Scientist: The target is an HNH nuclease domain-containing protein from Cloacibacterium: MMKEFRYHPEIEGLKINEDGSEIFLNDQRVEIVERPDKFKHIYYKNKIVSISRLILECWVGMPPEPKLIAKHKDLDQSNFHYTNLEWGTRGGNPQFPTKLTKEQELEIIEKYKSGVSLNKLHQEYSIAVTTVKKVIKRYENR

The starting binder is a nanobody of 113 residues: QVQLVESGGGLVQPGRSLRLSCAASGYTVSRYLMAWYRQAPGKQRELVASIFIDGDTRYADSVKGRFTISRDNGKNTVYLQMNSLKPEDTAVYYCNVGQNSYWGQGTQVTVSS

Predicted structure:
């Protein structure tokens, strides 16, 4: 399969593919460094540059506000595909304006009781982990 | 401050068309990946259409050939033209700028006879 690359808007000649597995600067491959804590980065002009930020900057655009950081949407820190990354504030889960039906709430509760993790439920229903916790807490407090 | 205002939803009969609008303030829409998502009752929110900075577009398989995403840089607005609407297109539609974690209230589209 052909890999699509997009260029960085401010770092001339820098391009990265959809999941950040390959980076080129002026058509030369740039090595990706992974730290023991699994943080991935490159060196550019003696600065550490985060892979997740580079993916967003190339595929999505520069951060809309200066304080935003690159976050993983589904809390899966191994999934670097640009569709799983977002510009967000430090701390909390991604915010989704969602409204669950009563049927969906009951499904979440049944799956939770059967052992499905909060992270899987968050992903399956495309809602924040805090929303999943609220649904479960409301059930447990009835 | 990012503010996204979705509009253009409504109740329509199958086979009809609607055009959704997303007016952005605080952001220049041509500088970001812009996307439409939707969430139907009982379903997960799903990506419907994207328009990249260079104008390239991508669509979910369920809407290819029927929906068109576009933007008007002069009005700082993104559109979703929805043709040949089906009952399964019934959902709240949301606009998103730059893969931002912030979401508006969306606009309801209901396709029913």
């Amino acid at each position: 399969m052909m890999k699509e690359f997009r260029y960085h808007p401010e770092i001339e000649g820098l391009k990265i593919n959809e999941d950040g597995s390959e980076i080129f600067l002026n058509d030369q491959r740039v090595e990706i460094v992974e730290r023991p804590d699994k943080f991935k980065h490159i060196y550019y002009k003696n600065k550490i540059v985060s892979i997740s930020r580079l993916i967003l900057e190339c595929w999505v655009g520069m951060p809309p506000e200066p304080k935003l950081i690159a976050k993983h949407k589904d809390l899966d820190q191994s999934n670097f595909h640009y569709t799983n990354l977002e510009w967000g504030t430090r701390g909390g889960n991604p915010q989704f304006p969602t409204k669950l039906t009563k049927e969906q709430e009951l499904e979440i509760i049944e799956k939770y009781k059967s052992g499905v993790s909060l992270n899987k439920l968050h992903q399956e229903y495309s809602i924040a982990v805090t929303t999943v916790k609220k649904v479960i807490k409301r059930y447990e407090n009835r | 401050q990012v503010q996204l205002v979705e509009s253009g939803g409504g109740l329509v009969q199958p086979g009809r068309s609607l055009r959704l609008s997303c007016a952005a303030s605080g952001y220049t829409v041509s500088r970001y990946l812009m996307a439409w998502y939707r969430q139907a009752p009982g379903k997960q929110r799903e990506l419907v259409a994207s328009i990249f900075i260079d104008g390239d577009t991508r669509y979910a398989d369920s809407v290819k050939g029927r929906f068109t995403i576009s933007r008007d840089n002069g009005k700082n607005t993104v559109y979703l033209q929805m043709n040949s609407l089906k009952p399964e297109d019934t959902a709240v539609y949301y606009c998103n700028v730059g893969q931002n974690s912030y979401w508006g209230q969306g606009t309801q589209v209901t396709v029913s006879s």

How does it sit on the target?

Colleague: The structures and effects on binding here all come from computation, not experiment. With each chain numbered sequentially, the binder's CDR1 lays Y27, Y32 and L33 over target V60, G61 and P64. In CDR2, F52 rests on target R6, W59 and Y82, D54 and D56 form salt bridges with R6, and R58 pairs with target E4 and E18. In CDR3, Q99 and S101 make backbone hydrogen bonds with target W87. The framework also reaches target K73 and the stretch from Q95 to T98.

Scientist: Binder R31, in CDR1, only grazes target V60 and G61. Is the R31P mutant predicted to bind more strongly?

Colleague: No, it is predicted to bind far more weakly, and it has no reliable pose. With so little contact to lose, the likely problem is that proline restricts the backbone and distorts the loop carrying binder Y32 and L33.

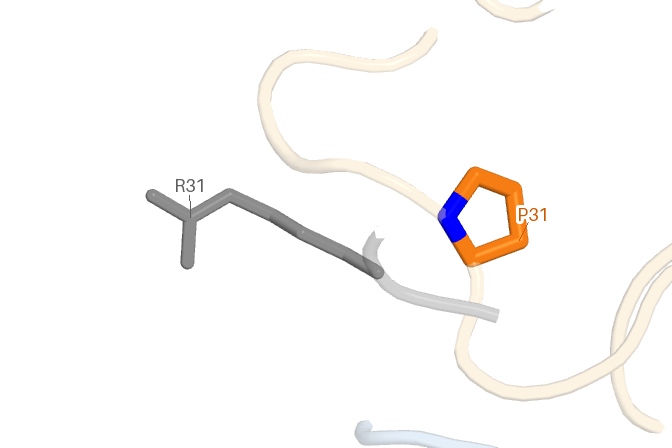
R31P is shown with the old side chain gray and the new one orange; target residues, blue in close-ups, are too distant to appear here. In every panel, a dashed line is a polar contact in that particular model; the text counts only contacts that most of the models share.

Scientist: Binder S101 lies against target E86 and bonds to the backbone of W87. Is the S101D mutant going to bind worse?

Colleague: No, about equally, by the prediction. Aspartate keeps the backbone bond, touches target G88 and adds a hydrogen bond to the backbone of T89. It also puts a negative charge beside E86, which may cancel those gains. Serine stays.

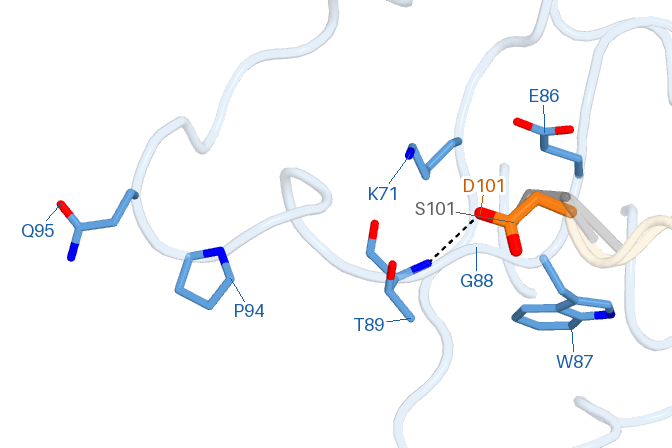
S101D is shown among target residues including E86, W87, G88 and T89.

Scientist: Binder L33 packs against target V60 and Y82, with a backbone hydrogen bond to V60. Does L33G leave affinity intact?

Colleague: No, predicted affinity drops sharply, and the binder cannot be placed with confidence. Glycine probably leaves that hydrophobic patch uncovered, and its flexibility may also loosen the backbone pairing.

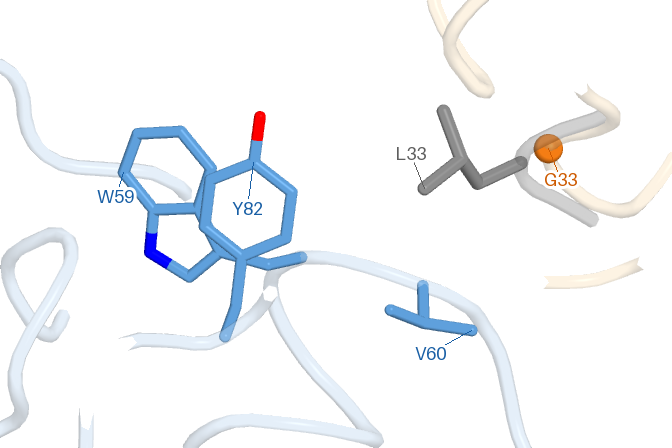
L33G is shown beside target W59, V60 and Y82.

Scientist: Binder I53, in CDR2, just brushes target V60 and G61. Does I53P reduce affinity?

Colleague: No, modelled affinity seems steady. Proline makes no lasting target contact, which suggests that isoleucine's light touch is dispensable and that this backbone tolerates the ring. The mutation is not kept.

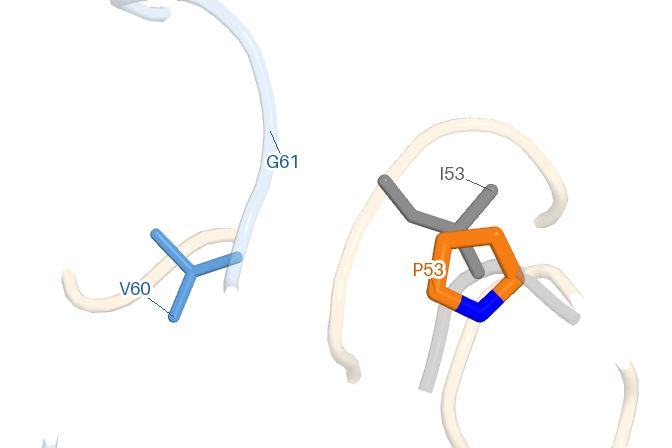
I53P is shown with target V60 and G61.

Scientist: Does I53L, replacing the same lightly touching isoleucine, improve complementarity at the interface?

Colleague: No, predicted binding is essentially unchanged. Leucine does settle against target V60, but that contact is apparently too minor to matter. The starting sequence remains the working design.

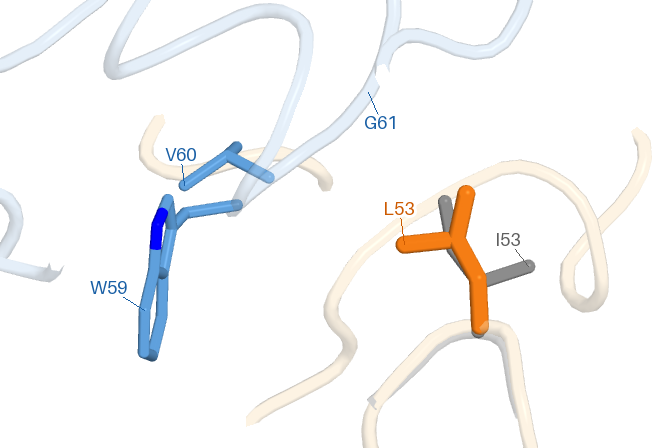
I53L is shown with target W59, V60 and G61.

Scientist: Binder G26, in CDR1, has no stable contact with the target. Would you rate G26V as positive, negative or null for affinity?

Colleague: Positive, most likely, according to the prediction. Valine makes no stable contact either, while binder Y32 loses its packing with target G61, and L33 with Y82. The contacts don't explain the gain, though replacing a flexible glycine might steady the loop. G26V joins the working design.

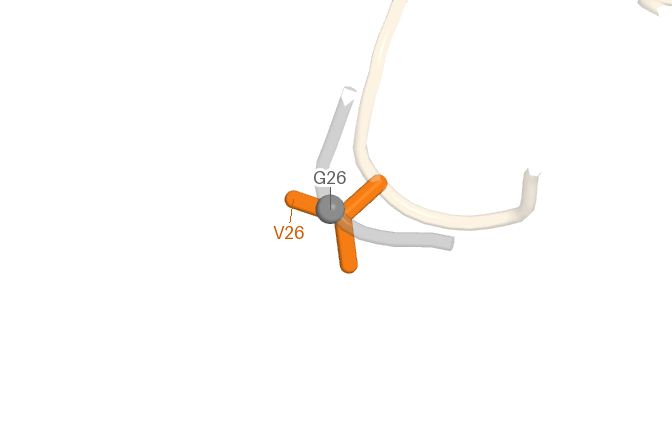
G26V is shown with no target residue near enough to draw.

Scientist: Binder G98, in CDR3, skims target V60, P64 and W87. Is the G98V mutant predicted to bind more strongly?

Colleague: No, it is expected to bind far more weakly. The pose shifts, valine finds no steady partner, and neighbouring Q99 loses its hydrogen bonds to the target backbone at Y82, L85 and W87. Valine may force the loop out of the shape those bonds need.

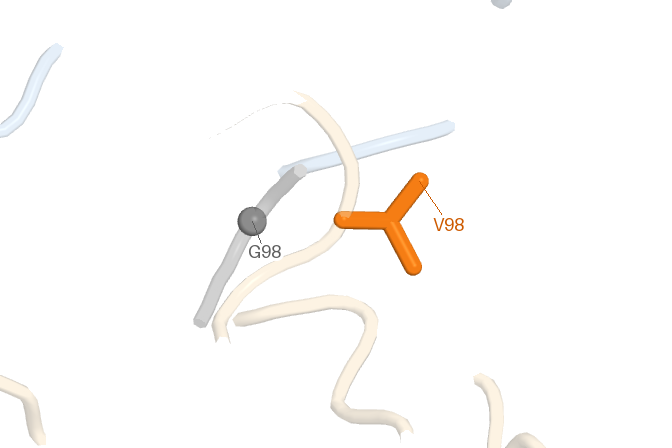
G98V is shown with no target residue in drawing range.

Scientist: Back at binder I53, with its faint contact to target V60 and G61, is the I53V mutant going to bind worse?

Colleague: Yes, worse, in the model. Valine still grazes V60. Lost contact is a poor explanation, since proline is tolerated with no steady contact, albeit before G26V. The cause is unclear, and isoleucine stays.

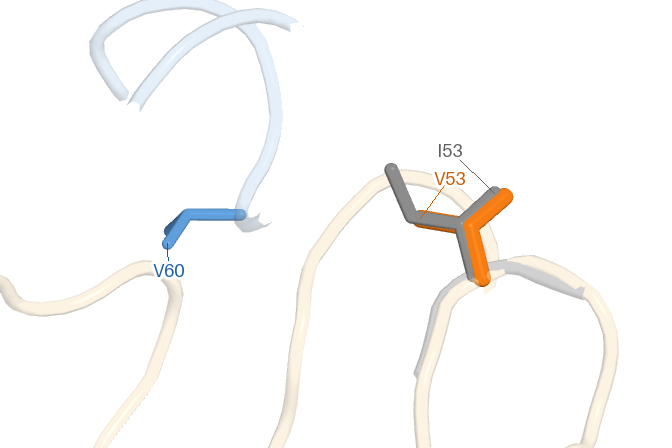
I53V is shown next to target V60.

Scientist: Binder Y27 rests on target P64 and, in the working design, hydrogen-bonds to E65. Does Y27R leave affinity intact?

Colleague: No, computed affinity drops. Arginine could in principle pair with E65, but it holds no target contact, and binder V2 now leans on P64. An aromatic ring against proline seems to serve better here than a flexible, charged chain.

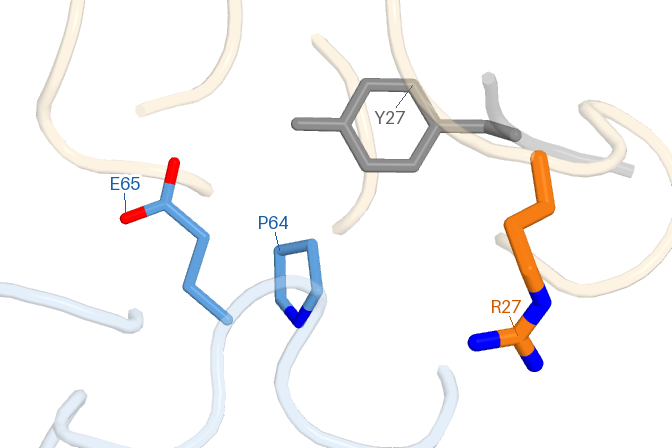
Y27R is shown with target P64 and E65.

Scientist: G98K puts lysine where the binder's glycine lightly meets target V60, P64 and W87. Does it reduce affinity?

Colleague: Yes, predicted affinity falls steeply, and no dependable pose emerges. I can only infer that a charge is costly beside this largely nonpolar patch, or that the loop changes shape.

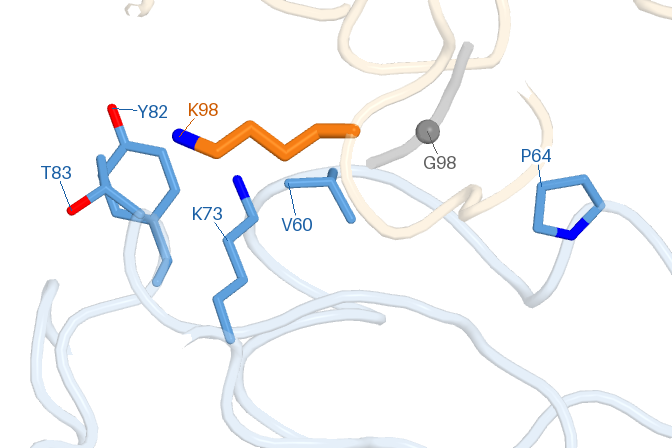
G98K is overlaid on the earlier pose, with target V60, P64, K73, Y82 and T83.

Scientist: Does G98Y, at that same barely engaged glycine, improve complementarity?

Colleague: No, modelled binding is about the same. The binder shifts, tyrosine lies against target Y82 and T83, and binder Y32 regains target G61 and bonds to the backbone of M62. That may offset binder Q99 losing its hold on target V60 and the backbones of Y82 and L85. So bulk alone cannot explain the valine and lysine results. Glycine stays.

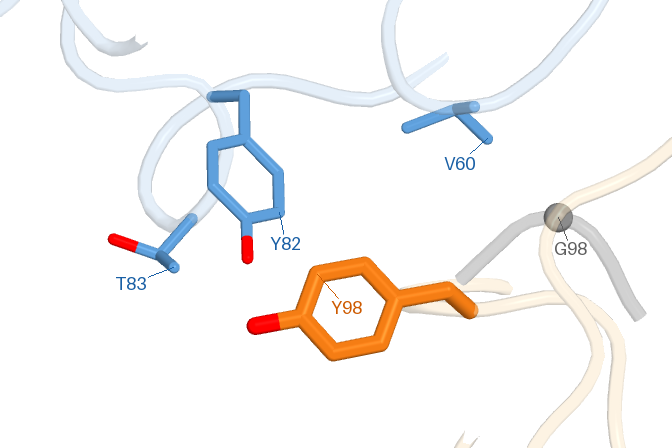
G98Y is shown with target V60, Y82 and T83.

Scientist: Binder F52 nestles against target R6, W59 and Y82. Is F52Y positive, negative or null for affinity?

Colleague: Most likely null, as computed. Tyrosine keeps that packing and adds a hydrogen bond to Y82. As the pose moves, binder Y32 gains contacts with target G61 and M62, but binder Q99 and S101 lose their backbone bonds to W87. The changes plausibly balance, and phenylalanine stays.

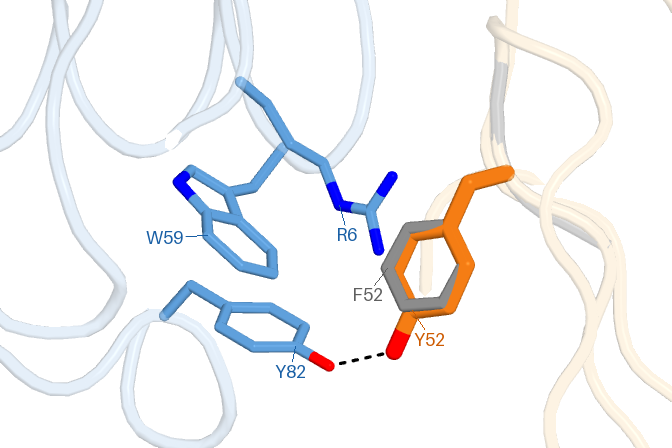
F52Y is shown against target R6, W59 and Y82.

Scientist: F52V takes the ring away from that same R6, W59 and Y82 cluster. Is this mutant predicted to bind more strongly?

Colleague: No, the prediction is much weaker binding. Valine reaches only R6, and binder R58 loses its salt bridges to target E4 and E18. Given that tyrosine is tolerated, the site probably needs a broad ring to span W59 and Y82.

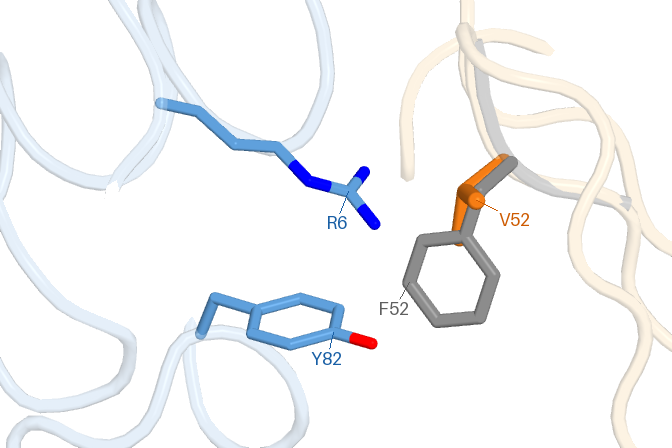
F52V is shown with target R6 and Y82.

Scientist: Binder R58 makes those salt bridges with target E4 and E18, while lying near the positive R6. Is the R58P mutant going to bind worse?

Colleague: No, it is predicted to bind better. Proline only grazes target M2, but the binder resettles. Its Y32 gains target G61 and a hydrogen bond to the M62 backbone, and its L33 regains Y82, while Q99 gives up its bonds to the target backbone. Relief of repulsion with R6 and a closer CDR1 fit may outweigh the lost bonds. R58P is carried forward with G26V.

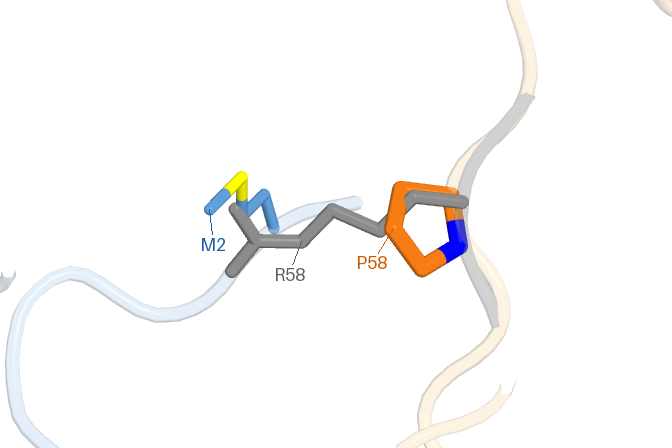
R58P is shown near target M2.

Scientist: In this pose, binder Q99 lies against target Y82 and T83, and its backbone bonds to K73. Does Q99N leave affinity intact?

Colleague: Predicted affinity actually increases. The pose adjusts again, and asparagine keeps the K73 bond while adding one to the backbone of Y82. The shorter side chain may place its amide better for that bond. Q99N enters the working design.

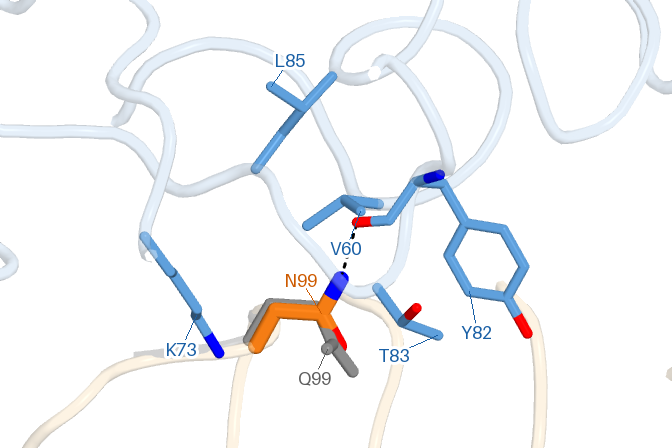
Q99N is shown with target V60, K73, Y82, T83 and L85.

Scientist: Next door, binder N100 makes only glancing contact with target K73 and E86. Does N100F reduce affinity?

Colleague: Yes, affinity seems to decrease in the model. Phenylalanine packs against target P64, E65, L68 and W87, but the binder moves. Despite some new contacts elsewhere, its Y32 loses the bond to target M62, and its D56 loses a bond to the K3 backbone and packing against R6. Seating the ring apparently costs more than it returns.

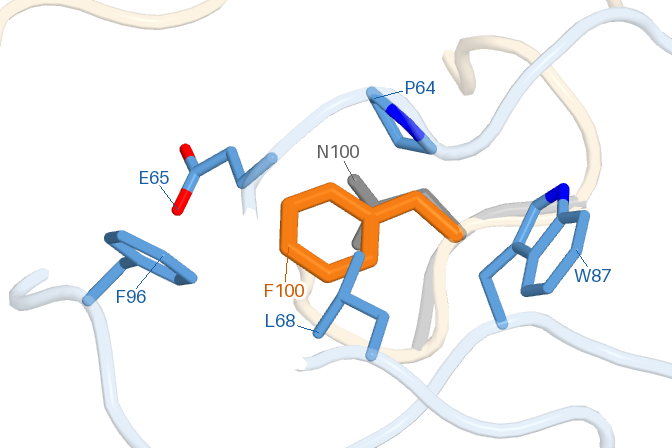
N100F is shown with target P64, E65, L68, W87 and F96.

Scientist: Binder N99 hydrogen-bonds to target K73 and the backbone of Y82. Does N99Y improve complementarity?

Colleague: No, computed binding is about unchanged. Tyrosine keeps the K73 bond and trades the other for packing against target Y82 and T83. That may compensate for a shift that costs binder F52 and D56 some contacts. Asparagine stays.

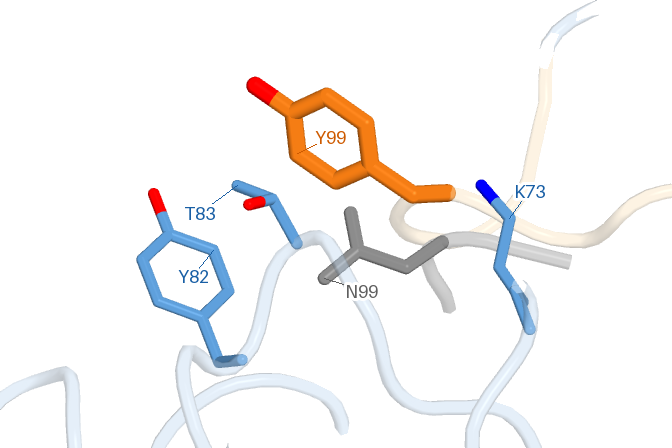
N99Y is shown with target K73, Y82 and T83.

Scientist: And N99W, replacing the same asparagine bonded to target K73 and Y82: positive, negative or null?

Colleague: Negative, most likely, for predicted affinity. In an altered pose, tryptophan lies against target V60, P64, E86 and W87, without either of asparagine's bonds, and binder D56 loses its bond to target K3. As with N100F, a ring drawn toward P64 and W87 may pull the binder from a better fit.

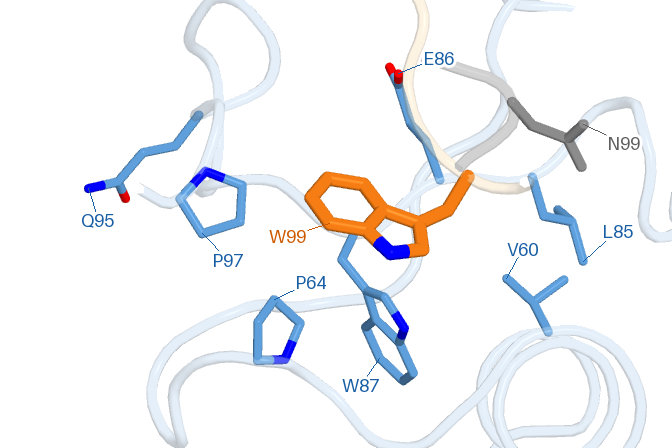
N99W is shown among target residues including V60, P64, E86 and W87.

Scientist: Which design comes out best overall?

Colleague: The one carrying G26V, R58P and Q99N, which is predicted to bind far better than the start and has a confidently modelled interface: QVQLVESGGGLVQPGRSLRLSCAASVYTVSRYLMAWYRQAPGKQRELVASIFIDGDTPYADSVKGRFTISRDNGKNTVYLQMNSLKPEDTAVYYCNVGNNSYWGQGTQVTVSS

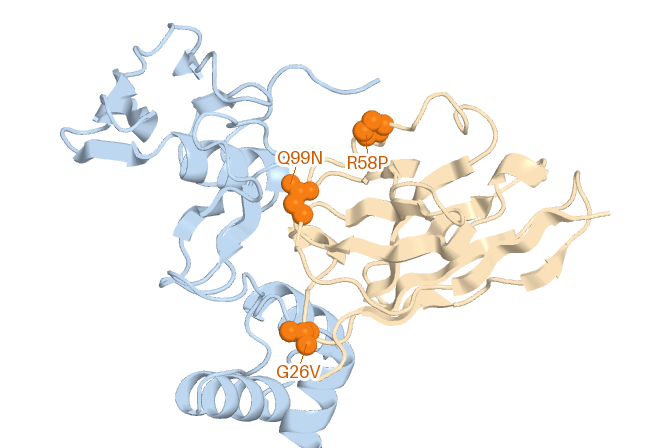
The whole final complex is shown with the target pale blue, the binder pale orange and the side chains changed by G26V, R58P and Q99N as orange spheres.

Scientist: So what does this target want from a binder?

Colleague: The predictions favor hydrophobic cover for target W59, V60 and Y82, supplied by binder L33 and an aromatic ring at 52, with Y32 lying along target G61, M62 and P64. Acidic D54 and D56 suit the target's basic K3 and R6. Nearby, proline at binder 58 ends up against target M2 and is preferred to arginine, despite arginine's salt bridges. At binder 99, asparagine or tyrosine fits beside target K73 and Y82, while S101 hydrogen-bonds to target E86. Valine at 26 helps without steady contact.

They disfavor stripping down binder L33 or F52, and placing proline at 31, arginine at 27, valine at 53, or valine or lysine at 98. They also disfavor tryptophan at 99 and phenylalanine at 100, where added packing comes with a shifted binder and the loss of established hydrogen bonds.